# Minibinder variants against the UvrC GIY-YIG domain

The target is the GIY-YIG domain of UvrABC system protein C from Halalkalibacterium halodurans.

Target sequence: DQPGCYLMKDRQGTIIYVGKAKVLKNRVRSYFTGSHDAKTQRLVGEIADFEYIVTSSNIEALILEMNLIKKHDPKYNV

Starting binder: SEEEEVESILEGNLKLSEEEIDLIIKDLEIIEEIAEANGSKSLAKLARLIKKYHELVKKIKKNPNDEKLKNEARILAKELMKEENQ

Backbone model:
């Protein structure tokens, strides 16, 4: 797990979620527990592509995440 | 206990309709493929294991008295729970 940030995209290429790998893993694991919040299920169902931007530190990943959220206002970030 | 949690997870997933399970499996196939293409090995592994688990749930729904299938699902659930702990 390198420091970095995931950008999740829908079929139109719109960025719908920005986040760290651990958060993504936990959200994907919700399919395993059989008890999911509706927001997580809608997010995973809309994902058509994603990319990962590697950073040199977790601090830089957090700053990048904040900037990408501000820039793109992704649908599934709160 | 681990055994009680494993059973609770299985019982919860068996309540899903076959259609809901098919949607989950399809989504996990997409995530697995994209994660592999981007070198995200831990996410790809997670998606693959959860997909395999839901494939077992579908088989159990069709063969509810097959304890071999249920035992396979229990083993996989324990593996998935260990992944959550690190």
């Amino acid at each position: 797990d390198q420091p970095g940030c995931y950008l999740m995209k829908d079929r139109q290429g719109t960025i719908i979620y920005v986040g760290k790998a651990k958060v993504l893993k936990n959200r994907v694991r919700s399919y395993f527990t059989g008890s999911h919040d509706a927001k997580t299920q809608r997010l995973v169902g809309e994902i058509a592509d994603f990319e990962y931007i590697v950073t040199s530190s977790n601090i830089e990943a957090l700053i990048l995440e904040m900037n990408l959220i501000k820039k793109h206002d992704p649908k599934y970030n709160v | 206990s681990e055994e009680e949690e494993v059973e609770s997870i299985l019982e919860g997933n068996l309540k899903l309709s076959e259609e809901e399970i098919d949607l989950i499996i399809k989504d996990l196939e997409i995530i697995e493929e994209i994660a592999e293409a981007n070198g995200s090995k831990s996410l790809a592994k997670l998606a693959r294991l959860i997909k395999k688990y839901h494939e077992l749930v579908k088989k159990i729904k069709k063969n509810p008295n097959d304890e071999k299938l249920k035992n396979e699902a229990r083993i996989l659930a324990k593996e998935l729970m260990k992944e959550e702990n690190q």

Nothing here is measured: all structures and effects on binding are computed predictions.

## Asp27Glu and Tyr53Lys

Binder Asp27, in helix 2, hydrogen-bonds to target Tyr31 and rests against Val44, while binder Tyr53, in helix 3, lies against target Phe32. Predicted affinity following Asp27Glu and Tyr53Lys turns out far lower. No reliable bound arrangement emerges, so neither mutation can be singled out. The starting binder remains the incumbent.

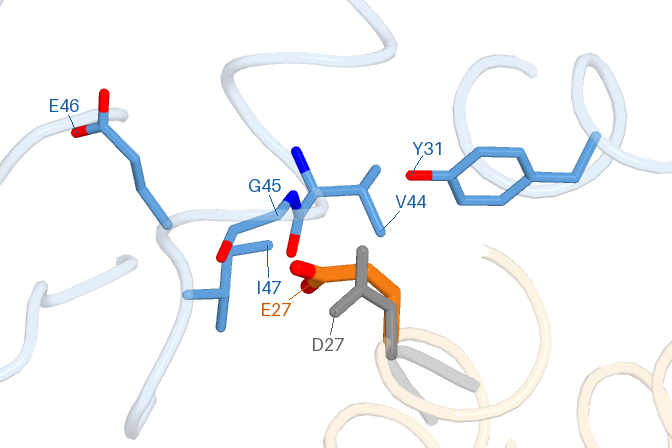
Asp27Glu overlaid on the earlier pose near target Tyr31 and Val44, with the old side chain gray, the new one orange and target residues blue. Dashes in these pictures mark polar contacts in a single prediction; a bond that most other predictions lack is treated as absent in the text.

## Leu43Gln and Leu46Asp

In binder helix 3, Leu43 contacts target Lys25 and Phe50, and Leu46 contacts target Lys25 and Val28. If Leu43Gln and Leu46Asp are introduced, binding is predicted to improve greatly. Both new side chains only graze the target, but binder Leu23 gains target Gln41 and Val44, and binder Lys26 hydrogen-bonds to that valine's backbone. An acid may suit the neighborhood of target Lys25 and Arg29. Both mutations are carried forward.

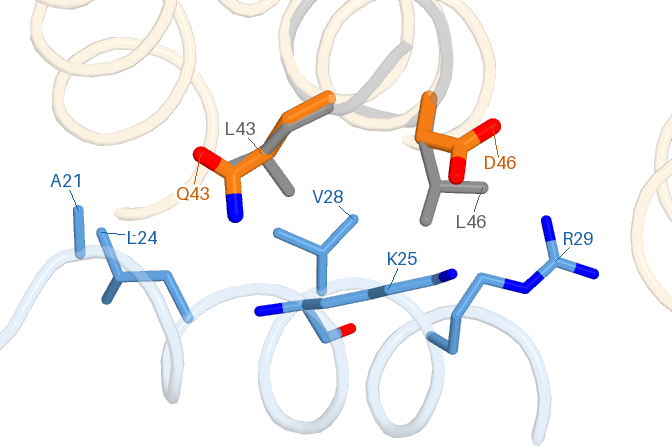
Leu43Gln and Leu46Asp near target Leu24, Lys25, Val28 and Arg29, with the earlier binder overlaid on the variant's pose.

## Asp46Leu

This mutation restores leucine where binder Asp46 skims target Val28 and Arg29. The mutant is expected to bind less avidly than the incumbent. Leu46 packs against target Val28, but binder Ile50, Leu80 and Glu84 lose interactions with target Arg29, including a salt bridge. Aspartate may help hold that arginine in place, and it stays.

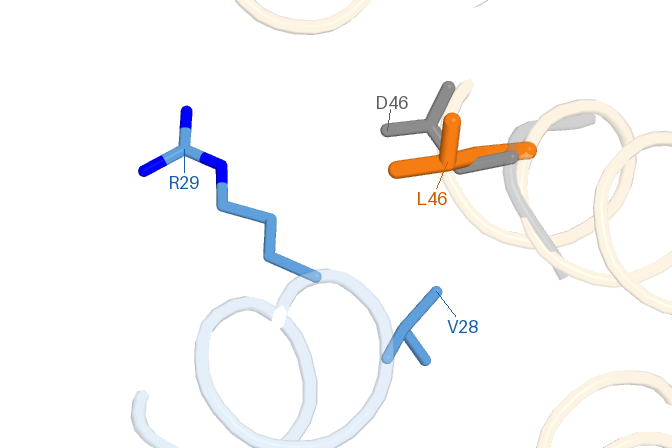
Asp46Leu beside target Val28 and Arg29.

## Ser40Lys and Gln43Phe

Binder Ser40, in a loop, touches target Asp1, and binder Gln43 brushes target Ala21, Leu24 and Lys25. Modelled affinity after Ser40Lys and Gln43Phe comes out far lower. The lysine meets target Tyr6, the phenylalanine meets target Leu24, Val28 and Phe50, and the binder shifts. Its Ile31 and Ile34 gain contacts while Ile9 and Leu23 lose theirs, suggesting that the added bulk displaces it. Neither mutation is kept.

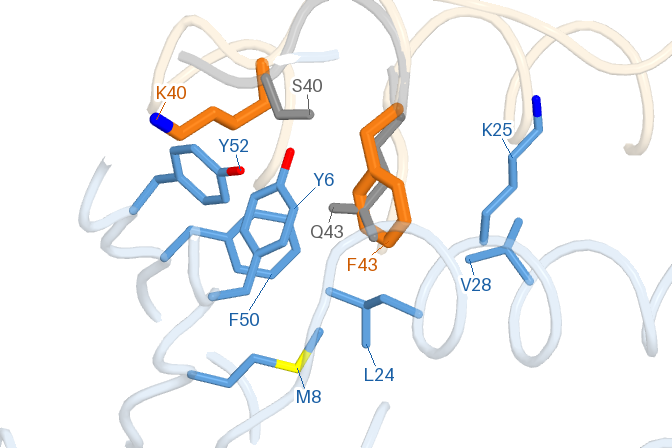
Gln43Phe and Ser40Lys near target Tyr6, Leu24, Val28 and Phe50, with the earlier binder overlaid on the variant's pose.

## Glu33Leu

Binder Glu33, in helix 2, leans on target Phe50. If Glu33Leu is introduced, predicted binding stays about the same. Leucine touches the same ring, while binder Lys26 loses a hydrogen bond to the backbone of target Gly45. Glutamate's carbon stem may already supply enough packing, and the incumbent stands.

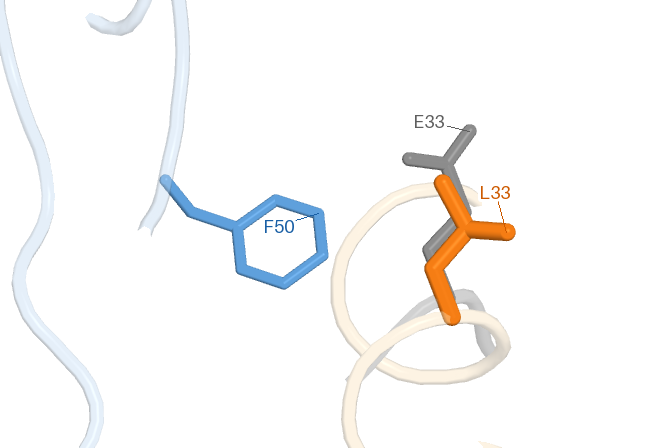
Glu33Leu beside target Phe50.

## Leu80Val

Binder Leu80, in helix 4, packs against target Phe32 and makes a backbone hydrogen bond to target Arg29. The Leu80Val mutant is predicted to bind less tightly than the incumbent. Valine keeps both interactions, but binder Lys26 loses target Gly45 and binder Ile50 loses target Arg29. The local contacts do not explain the drop, which may be indirect. Leu80 stays.

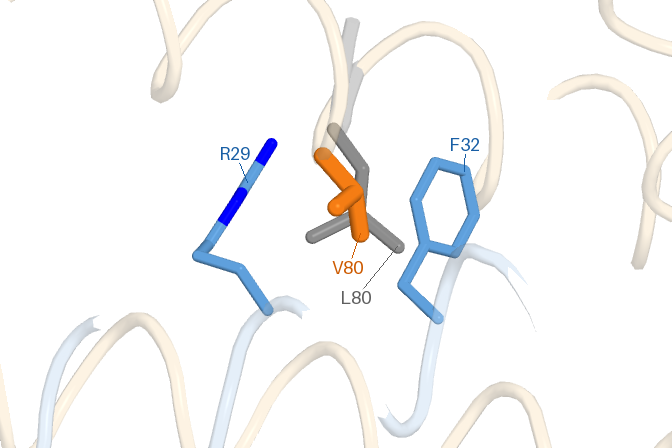
Leu80Val with target Arg29 and Phe32.

## Asn38Gln, Gln43Leu and Glu84Leu

Binder Asn38, in helix 2, shares a backbone hydrogen bond with target Gln2 and touches Tyr52. Binder Gln43 makes only glancing contact, and Glu84 in helix 4 forms a salt bridge with target Arg29. Computed affinity following the three mutations turns out higher.

Gln38 keeps the old contacts and adds packing against target Asp1 and Gln2. Leu43 settles on target Leu24, Lys25 and Val28. Leu84 trades the salt bridge for packing against target Arg29 and Phe32 and a backbone hydrogen bond to that arginine, while binder Ser40, Ile50 and Leu80 each lose a contact. Better nonpolar burial probably helps, though the contributions cannot be separated. This variant becomes the incumbent.

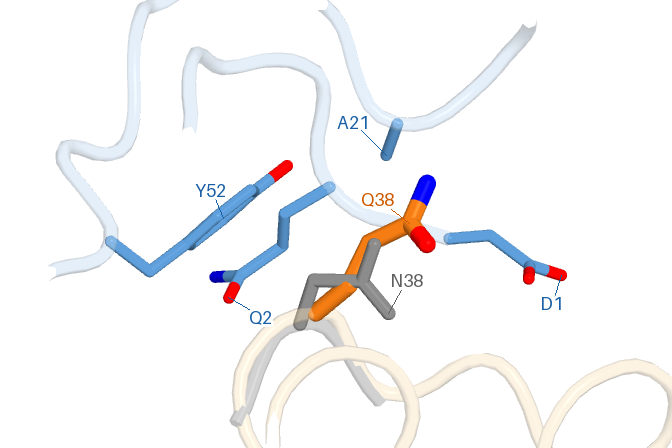
Asn38Gln among target Asp1, Gln2 and Tyr52.

## Glu33Met and Ser40His

Binder Glu33 rests on target Phe50, and binder Ser40 now hardly reaches target Asp1. With Glu33Met and Ser40His introduced, binding is expected to weaken. Methionine keeps the ring contact, and histidine both packs against and hydrogen-bonds to target Asp1, so the contacts leave the decline unexplained. Both are dropped.

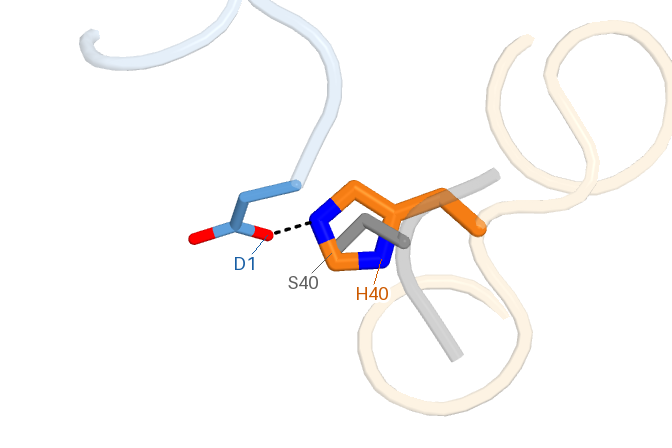
Ser40His beside target Asp1.

## Glu20Asn and Gly39Tyr

Binder Glu20, in helix 2, hydrogen-bonds to target Gln41, and binder Gly39, in the following loop, grazes target Asp1. The double mutant is predicted to bind less avidly than the incumbent. Asn20 loses the hydrogen bond, while Tyr39 lies against target Gln2. Asparagine may be too short, or the loop may need glycine's flexibility. The incumbent is retained.

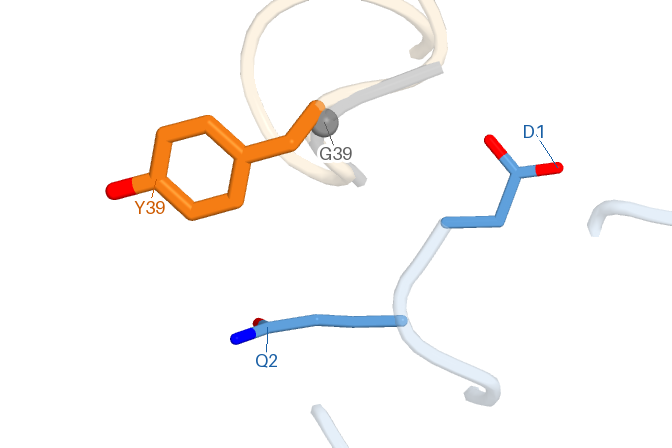
Gly39Tyr near target Asp1 and Gln2.

## Asp27Glu, Gln38His and Ile50Val

Binder Asp27 now pairs with target Arg27 as well as contacting Tyr31 and Val44. Binder Gln38 engages target Asp1, Gln2 and Tyr52, and Ile50 in binder helix 3 covers target Val28, Tyr31 and Phe32. Predicted affinity following these mutations is far lower.

Glu27 and Val50 keep their partners, but His38 retains only target Tyr52, and binder Leu43 loses target Val28. Releasing the target's first residues is a plausible cost, as is strain from the longer acid. None is kept.

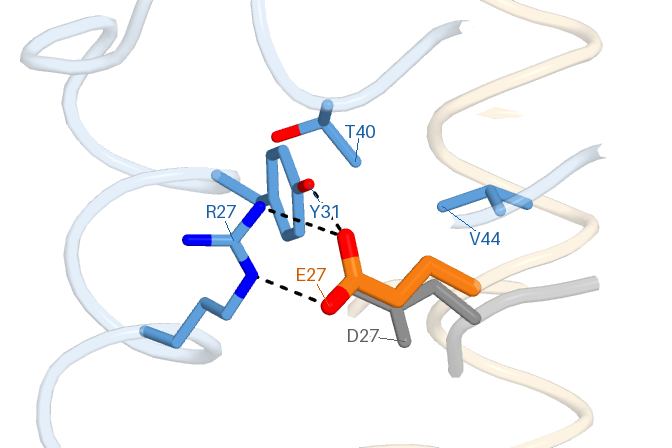
Asp27Glu with target Arg27, Tyr31 and Val44.

## Ile50Val

Here binder Ile50 alone is shortened, over target Val28, Tyr31 and Phe32. If Ile50Val is introduced, modelled binding stays about the same. Valine reaches all three, although binder Leu43 again loses target Val28. The previous drop therefore probably involves Asp27Glu, Gln38His or both. Ile50 remains.

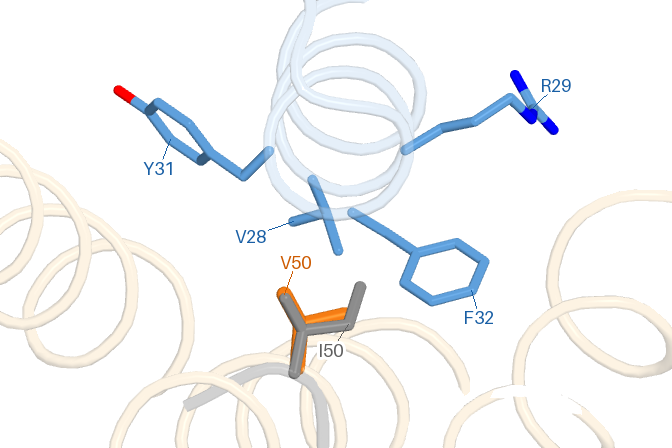
Ile50Val facing target Val28, Tyr31 and Phe32.

## Ile24Leu and Ile31Phe

In binder helix 2, Ile24 touches target Tyr31, and Ile31 touches target Leu24 and Val28. The double mutant is expected to bind far less avidly than the incumbent. Binder Leu24 adds target His36, and binder Phe31 adds target Tyr31 and Val44. However, binder Leu23 loses target Gln41 and Val44, and binder Lys26 loses its bond to that valine. The ring may wedge this stretch of helix away. Both isoleucines stay.

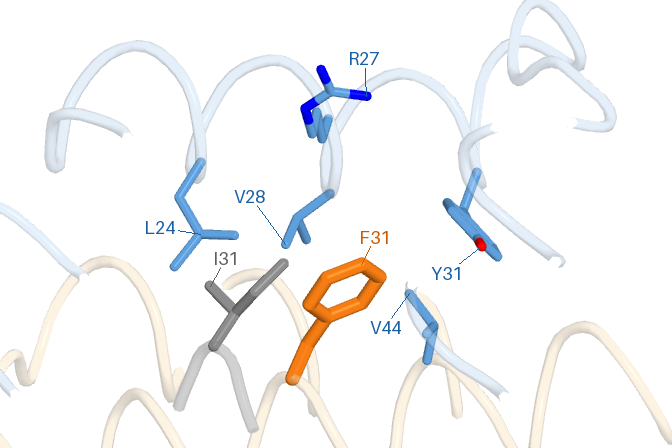
Ile31Phe among target Leu24, Val28, Tyr31 and Val44.

## Ile9Phe, Gln38Tyr and Leu43Arg

Binder Ile9, in helix 1, contacts target Phe32; binder Gln38 holds target Asp1, Gln2 and Tyr52; and binder Leu43 covers target Leu24, Lys25 and Val28. Computed affinity after the three enlargements turns out far lower. The variant has no dependable docking arrangement. Crowding, or repulsion between arginine and target Lys25, is possible but unproven. All three are discarded.

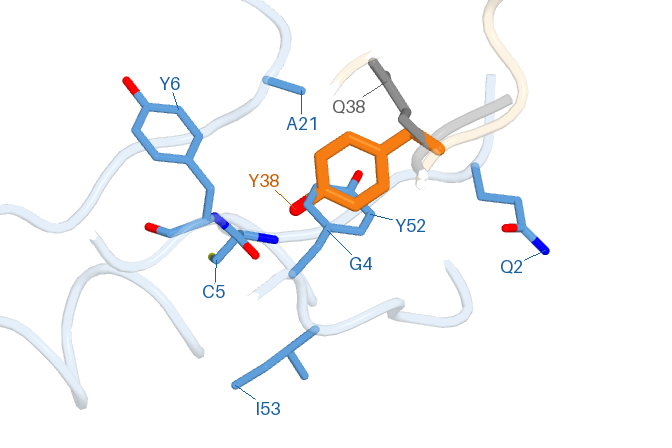
Gln38Tyr overlaid on the earlier pose near target Gln2, Tyr6 and Tyr52.

## Ala37Ile

Binder Ala37, late in helix 2, touches target Tyr52. If Ala37Ile is introduced, binding is predicted to improve. Isoleucine spans both Phe50 and Tyr52 on the target's strand, probably burying aromatic surface that a methyl group cannot reach. The mutation joins the incumbent.

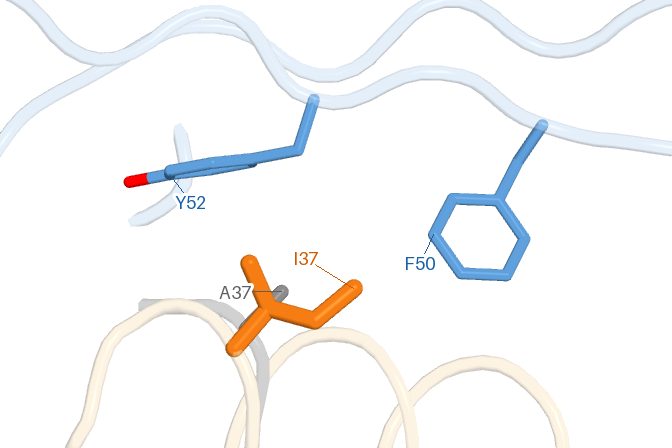
Ala37Ile beside target Phe50 and Tyr52.

## Ile30Leu, Leu80Tyr and Leu84Tyr

Binder Ile30, in helix 2, contacts target Met8, Ile47 and Phe50. Binder Leu80 and Leu84 touch target Phe32, with Leu84 also engaging target Arg29. The triple mutant is expected to bind about as well as the incumbent.

Leu30 loses target Met8, and Tyr84 keeps only its packing against target Arg29, whereas Tyr80 adds target Val28 and Arg29. Binder Asn13 gains a hydrogen bond, while binder Leu16, Ile24 and Leu43 shed contacts. Gains and losses appear to cancel, and the incumbent stands.

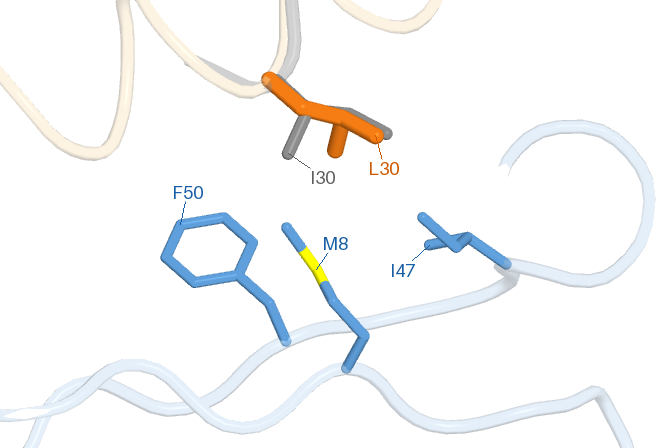
Ile30Leu with target Met8, Ile47 and Phe50.

## Glu19Tyr, Tyr53Phe and Glu79Leu

Binder Glu19 in helix 2 and Glu79 in helix 4 have no lasting target contact, while binder Tyr53 lies against target Phe32. Predicted affinity following these mutations is essentially unchanged. Phe53 keeps the ring contact, the other two stay unengaged, and binder Asn13 gains a hydrogen bond to the backbone of target Phe32. The Tyr53 hydroxyl seems dispensable. The variant is not adopted.

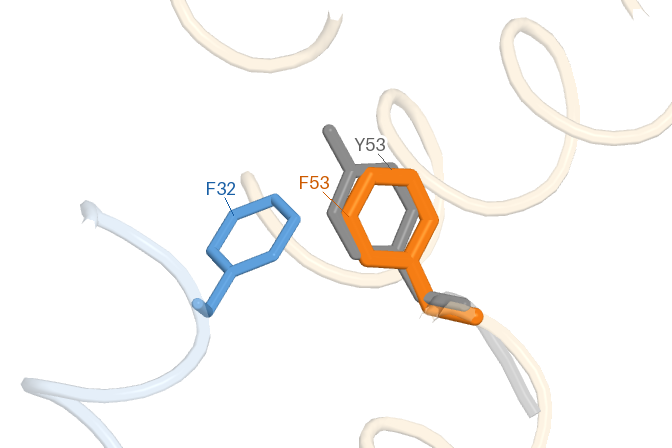
Tyr53Phe beside target Phe32.

## The resulting design and what the target favors

The best design overall is: SEEEEVESILEGNLKLSEEEIDLIIKDLEIIEEIAEIQGSKSLAKDARLIKKYHELVKKIKKNPNDEKLKNEARILAKELMKELNQ

It differs from the start by Ala37Ile, Asn38Gln, Leu46Asp and Glu84Leu. It is predicted to bind far better, with a confidently modelled interface.

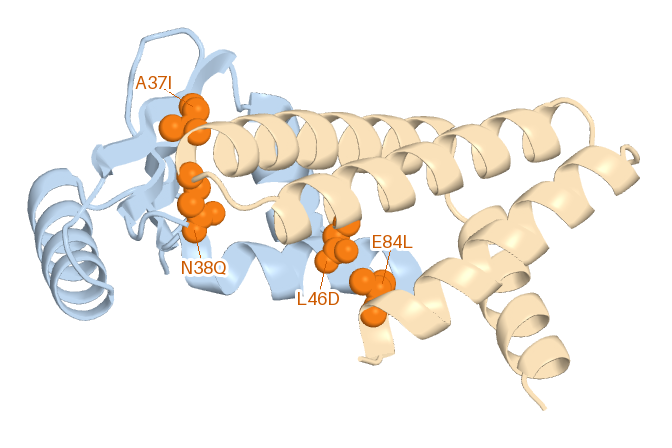
The final complex, with the target pale blue, the binder pale orange and side chains that differ from the start as orange spheres.

The predictions favor aliphatic side chains over two target surfaces. Binder Ile30, Ile34 and Ile37 cover the strand face around target Phe50 and Tyr52. Binder Ile24, Leu28, Ile31, Leu43 and Ile50 cover the helix bearing target Leu24, Val28 and Tyr31. On that helix, target Phe32 is surrounded by binder Ile9, Ile50, Tyr53, Ala77, Leu80, Met81 and Leu84.

Among polar groups, they favor short acids beside the target's basic residues: in the final model, binder Asp27 pairs with target Arg27, and binder Asp46 with target Lys25. Binder Gln38 holds target Gln2 at one end of helix 2, while binder Leu23 and Lys26 hold target Val44 toward the other.

Leucine at binder position 33, valine at 50 and phenylalanine at 53 appear tolerated. Leucine at 46 and valine at 80 each weaken predicted binding. Glutamate at 27 and bulky replacements at 31, 38, 39, 40 or 43 also look best avoided, although they appear only alongside other mutations. Extra local contacts tend not to help predicted binding when they cost established ones elsewhere.